Mutating a minibinder against a bacterial PepSY domain

The target is a bacterial PepSY domain-containing protein.

Target sequence: MSLKQGIVASAPKGKPISGKFEVEDGKLQLSVYTAKGGGFSEVVVDPRSGRVAKVEAIEGGEDLTAAKAQADAMTKAKTALGGAVDAAVKKNPGFRPVSVIAALKDGHPVADVTLIKGDELKTASERLD

Starting minibinder sequence: MSEDERVRKIYRKFSYELKQSSSDDEKEELKEVMIKRFGKYNSKLAKLLAISLMLDIFEREDQ

A model of the two together, with the target as the first chain:
Amino acid sequence: MSLKQGIVASAPKGKPISGKFEVEDGKLQLSVYTAKGGGFSEVVVDPRSGRVAKVEAIEGGEDLTAAKAQADAMTKAKTALGGAVDAAVKKNPGFRPVSVIAALKDGHPVADVTLIKGDELKTASERLD
Amino acid sequence: MSEDERVRKIYRKFSYELKQSSSDDEKEELKEVMIKRFGKYNSKLAKLLAISLMLDIFEREDQ
């Protein structure tokens, strides 16, 4: 299952603002961060089934600060976060996307996509407007 | 040798061993060792390379 598929699966839980693969407790986990009703959540998607496994509120700390910045960028976006992941993949054949983060760059909303091929890393910045 | 160089060498070793593995049991044991080895590093590169190998394992299980 891909990063884009996880973003799509999480959308009923709120507007996606970032997503990443991570290793938690010895397992690959897919986390999509969402904004809904002035609050923020981490939506954990099971990478084998592609289904939402749990939803946890983001209540403070660095995670909340990051979510607010990501959501602010998405308020200015004209295209979906998942579309930017697709664009980054098309521009970088053979690379797999592992994270995407909405951000403002010079006042414009962008998606910063991290891609990996073997041990080779790339970052792509895709306009969201 | 820098930490990044050490982490990349670990990645290449596990990537090679994964290619040589012939059973699901061997791959599962390799996964456990790999996670412990990368877990000794608190760097972004180590976390990303662990993710890269985990994704390789997932894709092979789907084939």

All structures and changes in binding described here come from computer prediction, and none was measured in the lab.

The first candidate carries p.Glu61Asp in the binder's third helix, where Glu61 forms a salt bridge with target Arg48. Predicted affinity is essentially unchanged, and the starting design remains the incumbent, the best so far. The shorter aspartate makes no steady target contact, which suggests that this bridge contributes little.

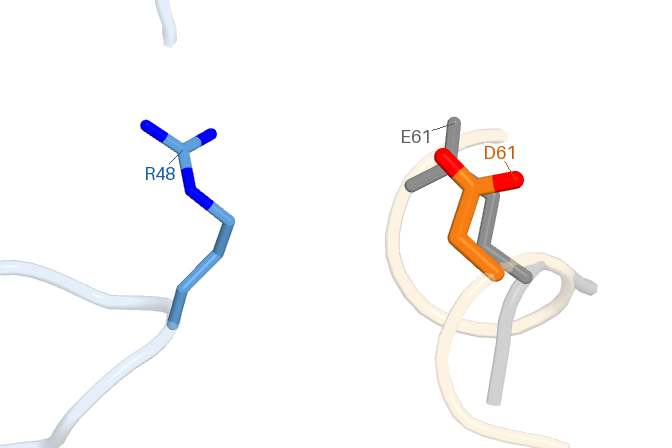
The p.Glu61Asp site and target Arg48, with the old side chain in gray, the new one in orange and the target in blue. Here and below, any dashes link polar atoms that lie close in one sampled model; a bond that most other predictions lack is treated as absent in the text.

Candidate 2 combines p.Tyr11Ala in helix 1 with p.Leu49Phe and p.Asp56Gln in helix 3. Tyr11 rests on target Gly118 and Asp119, Leu49 also touches that aspartate, and Asp56 pairs with target Arg96. The result is a poorer predicted binder and is dropped. Phe49 adds contact with target Ile116, but Ala11 no longer reaches Gly118, neutral Gln56 cannot form the salt bridge, and binder Ser52 loses its hydrogen bonds. Any of these losses could be responsible.

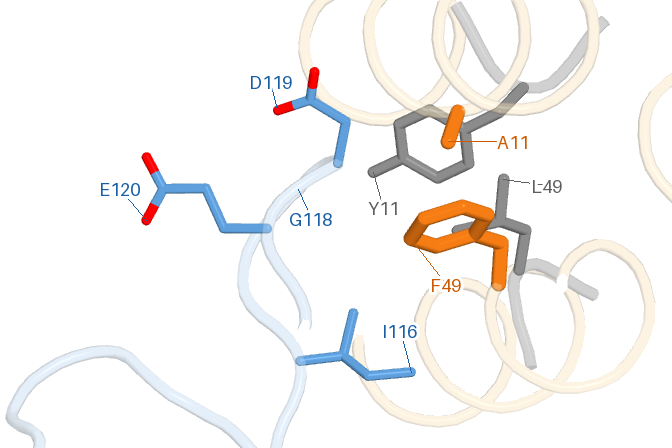
Mutations p.Leu49Phe and p.Tyr11Ala with target Ile116, Gly118 and Asp119.

In candidate 3, p.Phe58Glu replaces a helix 3 ring lying against target Leu28, Pro47 and Arg48. By the model, binding is about as likely as before, so the incumbent stays. Glu58 gives up Leu28 and Pro47 but forms a salt bridge with Arg48, perhaps offsetting the lost packing.

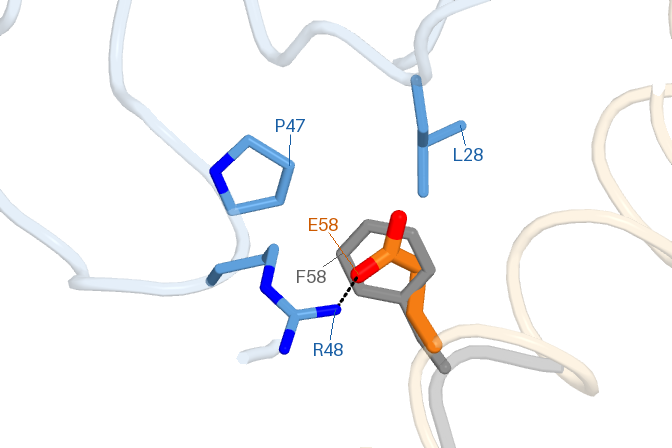
Mutation p.Phe58Glu with target Leu28, Pro47 and Arg48.

Candidate 4 brings p.Tyr11Phe, p.Ser52Arg and p.Met54Leu. Tyr11 lies on the target's Gly118–Asp119 loop. In helix 3, Ser52 touches target Ile116 and hydrogen-bonds with Arg96 and Gly118, while Met54 contacts target Lys27 and Leu28. Predicted affinity falls, and the set is discarded. Phe11 keeps its contacts and Leu54 trades Lys27 for Val23. Arg52 is the likeliest culprit, since it loses the hydrogen bonds and puts a positive charge beside target Arg96.

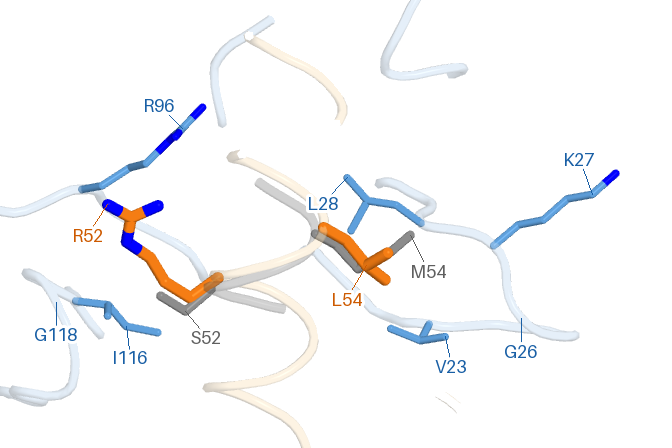
Mutations p.Ser52Arg and p.Met54Leu with target Val23, Lys27, Leu28, Arg96, Ile116 and Gly118.

Candidate 5 makes p.Ala50His, at a helix 3 position that only grazes target Val23. It is a better predicted binder and becomes the incumbent. His50 now sits against Val23, as does binder Met54. The larger side chain probably covers hydrophobic surface that alanine leaves exposed.

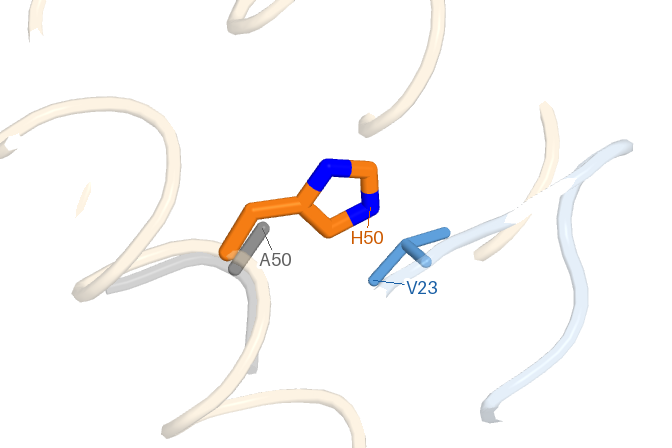
Mutation p.Ala50His with target Val23.

Candidate 6 tries p.Tyr11Lys, p.Met54Asp and p.Phe58Tyr. Tyr11 covers the target's Gly118–Asp119 loop, Met54 touches target Val23 and Lys27, and Phe58 meets target Leu28, Pro47 and Arg48. This is expected to be a much weaker binder and is rejected. Tyr58 keeps the same partners, and Lys11 hydrogen-bonds to the Gly118 backbone but leaves Asp119. Asp54 loses both of methionine's contacts and sets a charge against hydrophobic Leu28, which may be costly.

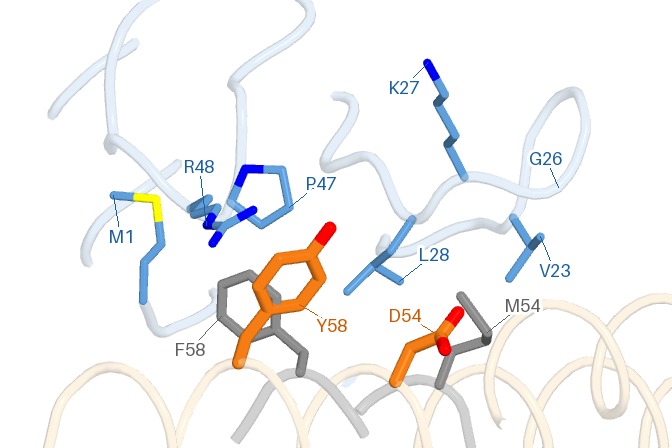
Mutations p.Phe58Tyr and p.Met54Asp with target Val23, Lys27, Leu28, Pro47 and Arg48.

Candidate 7 alters helix 3 with p.Leu49Val, p.Ile51Trp and p.Glu59Ala. The original residues contact the target at Asp119, at Phe21 and Glu22, and through a salt bridge at Arg96, respectively. Predicted affinity falls sharply, and the incumbent holds. The model cannot place this binder reliably, so there are no new contacts to read. Tryptophan may simply be too bulky for the space beside Phe21.

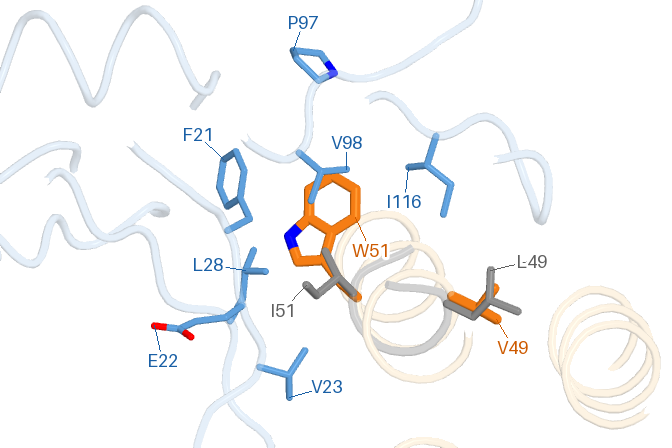
Mutations p.Ile51Trp and p.Leu49Val with target Phe21, Glu22, Val23 and Ile116.

In candidate 8, p.Leu48Asn changes a helix 3 residue nestled against target Thr114 and Leu121. The computed effect is about neutral, and the mutation is not adopted. Asn48 retains only Leu121, while binder Leu49 and Ile51 pick up target Ile116 and Val98 and some other contacts lapse. A large hydrophobic side chain seems optional here.

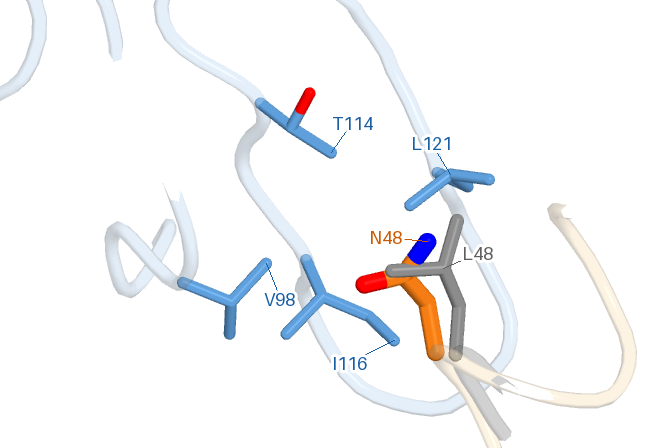
Mutation p.Leu48Asn with target Thr114 and Leu121.

Candidate 9 joins p.Arg12Lys, p.Leu55His and p.Phe58Trp. Arg12, in helix 1, forms a salt bridge with target Asp119. Leu55, in helix 3, lies among target Phe21, Leu28 and Arg96, and Phe58 borders target Leu28, Pro47 and Arg48. The model finds this candidate less likely to bind, so it is set aside. His55 and Trp58 keep their partners, but Lys12 hardly reaches Asp119, and binder Met54 slips off target Val23 and Lys27. The broken bridge or a polar ring in leucine's place could explain the decline.

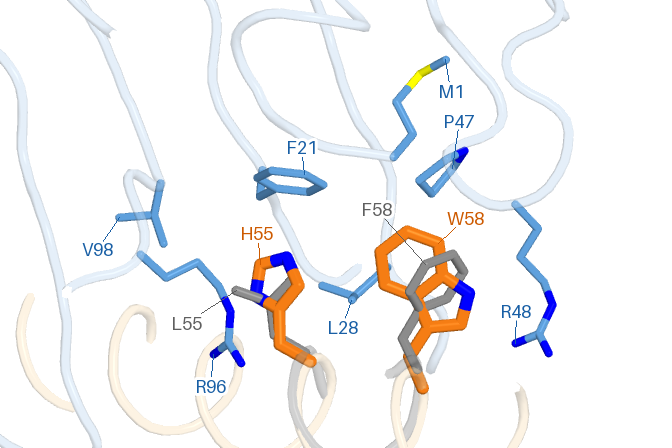
Mutations p.Phe58Trp and p.Leu55His with target Phe21, Leu28, Pro47, Arg48 and Arg96.

Candidate 10 carries p.Tyr11Lys, p.Arg12Lys, p.Leu45His and p.Glu59Asp. Tyr11 and Arg12 hold the target's Gly118–Asp119 loop, while in helix 3 Leu45 touches target Leu121 and Glu59 pairs with target Arg96. The combination is computed to be strongly unfavorable and goes no further. His45 and Asp59 keep their partners, but neither lysine engages the loop properly. Positive charge alone is apparently not enough near Asp119.

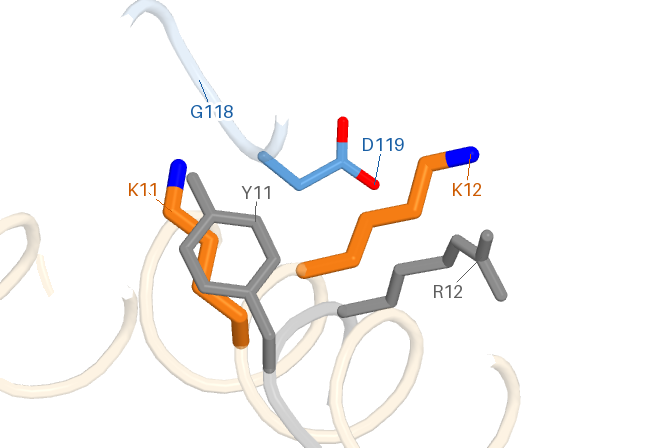
Mutations p.Tyr11Lys and p.Arg12Lys with target Gly118 and Asp119.

Candidate 11 introduces p.Leu49Phe, p.Ile51Lys and p.Ser52Asp. On the target, Leu49 touches Asp119, Ile51 touches Phe21 and Glu22, and Ser52 contacts Ile116 and hydrogen-bonds to the Gly118 backbone. It is a far poorer predicted binder, and the incumbent stands. No dependable binding arrangement emerges. One plausible cause is the cost of burying new charges near Phe21 and Ile116.

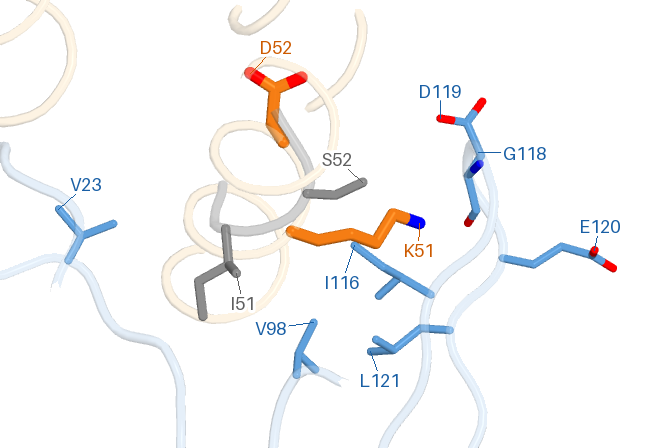
Mutations p.Ile51Lys and p.Ser52Asp with target Val23, Val98, Ile116 and Gly118.

Candidate 12 has only p.Leu49Glu, where leucine leans on target Asp119. Predicted affinity drops, so leucine stays. Glu49 still touches Asp119, but the two negative charges probably repel. Binder Met54 also loses target Val23 and Lys27.

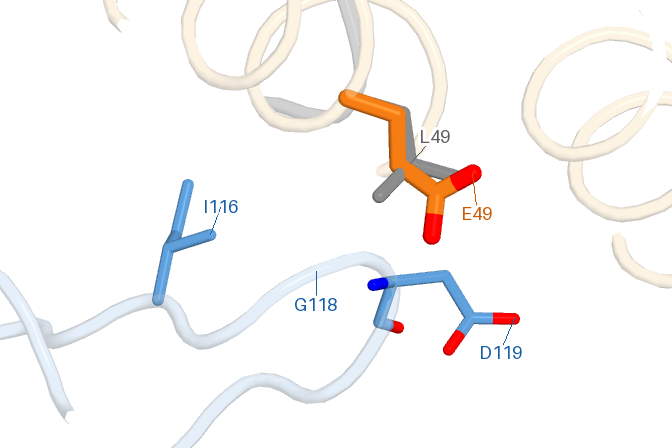
Mutation p.Leu49Glu with target Ile116, Gly118 and Asp119.

Candidate 13 combines p.Arg8Lys, p.Ser52Gln and p.Phe58Met. Arg8, in helix 1, makes a salt bridge and a hydrogen bond with target Asp119. Ser52 contacts target Ile116 and Gly118, and Phe58 rests on target Leu28, Pro47 and Arg48. This is expected to be a stronger binder and takes over as incumbent. Lys8 now merely touches Asp119, and Met58 preserves the ring's contacts. Gln52 keeps Ile116 and hydrogen-bonds with Arg96, a plausible source of the gain, though no candidate tests it alone.

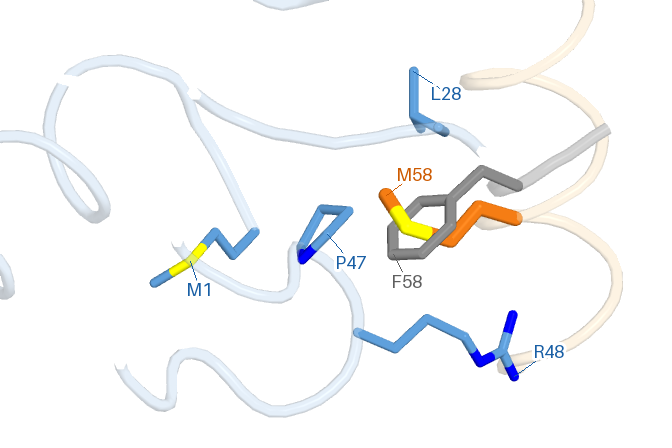
Mutation p.Phe58Met with target Leu28, Pro47 and Arg48.

Candidate 14 makes p.Ile35Thr in helix 2 and p.Lys44Phe, p.Ile51Val and p.Ile57Leu in helix 3. Ile35 touches target Gly26, Lys44 brushes target Thr114, Ile51 meets target Phe21 and Glu22, and Ile57 has no lasting target contact. Predicted affinity rises, and all four are carried forward. Val51 keeps its partners, Thr35 eases away from Gly26, and neither Phe44 nor Leu57 holds the target steadily. Binder Tyr11 gains a hydrogen bond to the Gly118 backbone and Met54 regains Val23, but the mutated residues' own contacts do not explain the improvement.

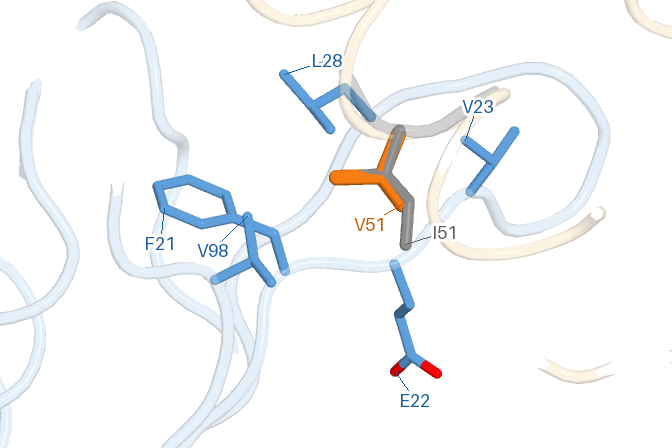
Mutation p.Ile51Val with target Phe21, Glu22 and Val98.

Candidate 15 tests p.Tyr11Phe, p.His50Ser, p.Gln52Met and p.Leu55Arg. Tyr11 hydrogen-bonds to target Gly118, His50 covers target Val23, Gln52 hydrogen-bonds to target Arg96 and Gly118, and Leu55 sits among target Phe21, Leu28 and Arg96. By the model it is much less likely to bind, and it is dropped. Phe11 and Met52 lose the hydrogen bonds, and Ser50 scarcely reaches Val23. Arg55 gains a hydrogen bond to the backbone of target Pro97 but brings like charge close to Arg96. Several penalties probably add up.

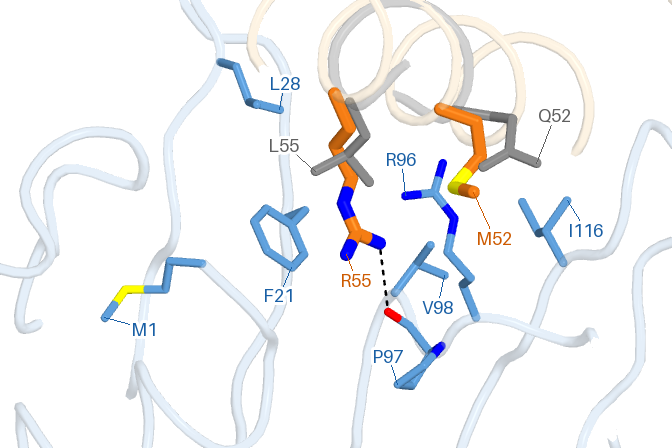
Mutations p.Leu55Arg and p.Gln52Met with target Phe21, Leu28, Arg96, Pro97 and Ile116.

In candidate 16, p.Gln52Leu, p.Leu55Glu and p.Asp62Trp arrive together. Gln52 and Leu55 have the contacts just described, and Asp62, near the binder's C-terminus, pairs with target Arg48. Predicted affinity falls steeply, leaving the incumbent in place. The model settles on no trustworthy complex. Leucine's side chain cannot replace glutamine's hydrogen bonds, and glutamate probably suits Phe21 and Leu28 poorly, even with Arg96 nearby.

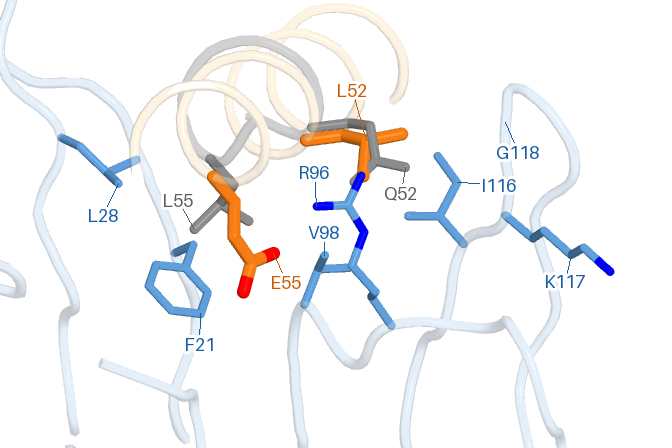
Mutations p.Gln52Leu and p.Leu55Glu with target Phe21, Leu28, Arg96 and Ile116.

Candidate 17 carries p.Lys31Arg, p.Leu48Asn and p.Asp62Ala. Lys31, in helix 2, lies near the like charge of target Arg48, with which Asp62 forms a salt bridge. Binder Leu48 touches target Leu121. The set is computed to be favorable and becomes the incumbent. Arg31 remains near Arg48, Asn48 keeps Leu121, and Ala62 lets go of the target. Binder Phe44 and Val51 gain target Thr114 and Val98, so the helix may be seated better. Asn48 alone was neutral earlier and cannot be given the credit.

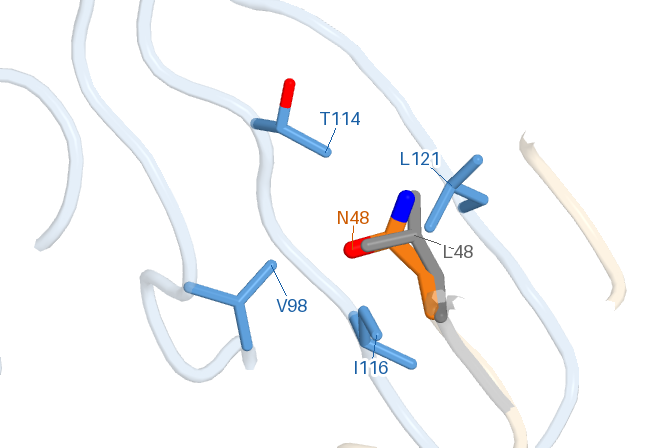
Mutation p.Leu48Asn with target Val98, Thr114 and Leu121.

Candidate 18 applies p.Thr35Gln, p.Leu45Arg, p.Asn48Asp and p.Asp56Gly. Thr35 touches target Gly26, Leu45 and Asn48 both touch target Leu121, and Asp56 pairs with target Arg96. A much weaker binder is expected, and the mutations are discarded. Gln35 keeps its contact, but Arg45 and Asp48 put charges against hydrophobic Leu121, and binder Phe44 loses its packing. Gly56 removes the salt bridge and may loosen the helix, while binder Gln52 loses a hydrogen bond to Arg96.

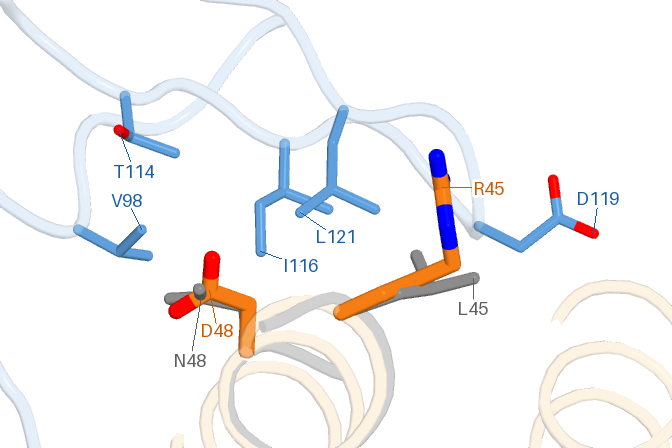
Mutations p.Asn48Asp and p.Leu45Arg with target Thr114, Ile116 and Leu121.

Candidate 19 groups p.Ser22Asn in a loop, p.Glu32Val in helix 2 and p.Glu61Arg. Of the old residues, only Glu61 steadily contacts the target, through its salt bridge to Arg48. Predicted affinity hardly moves, so the incumbent is retained. Asn22 and Val32 make no steady contact. Arg61 puts like charge near Arg48, while binder Arg31 leaves that residue and hydrogen-bonds to the backbone of target Gly26. Position 61 again appears tolerant.

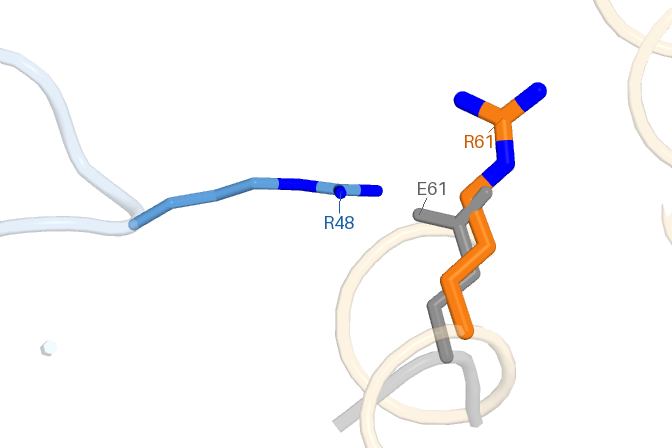
Mutation p.Glu61Arg with target Arg48.

Candidate 17 is the best overall and a far better predicted binder than the start, with a confidently modelled interface. It accumulates the mutations of candidates 5, 13, 14 and 17.

Final sequence: MSEDERVKKIYRKFSYELKQSSSDDEKEELREVMTKRFGKYNSFLAKNLHVQLMLDLMEREAQ

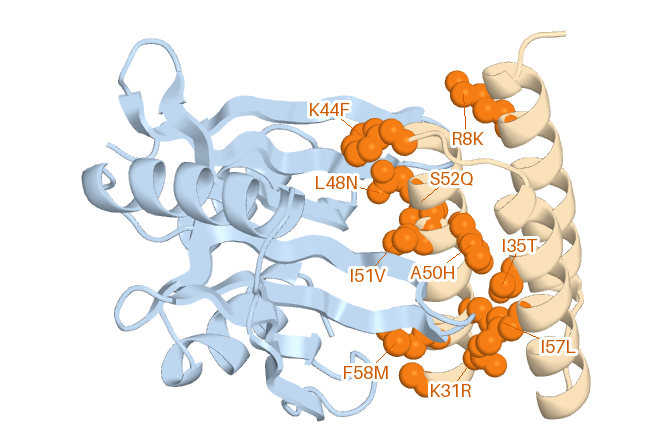
The final complex, with the target in pale blue, the binder in pale orange and side chains that differ from the start as orange spheres.

The predictions favor a binder whose third helix lays uncharged side chains across the target's strands. His50 covers target Val23, the clearest single gain. A compact aliphatic residue at 51, methionine at 54 and leucine at 55 suit the patch around target Phe21 and Leu28, while Phe44 and Leu45 cover target Leu121. Beside this packing, the model prefers Gln52, Asp56 and Glu59 around target Arg96, and Tyr11, Arg12 and Leu49 on the target's Gly118–Asp119 loop. Most of these preferences are inferred from combined mutations.

Binder positions 48, 58 and 61 are more forgiving, and salt bridges to target Arg48 appear dispensable. The predictions argue against like charges beside target Asp119 or Arg96, new charges on the hydrophobic patches, a bulky residue at 51, and the loss of hydrogen bonding at 52.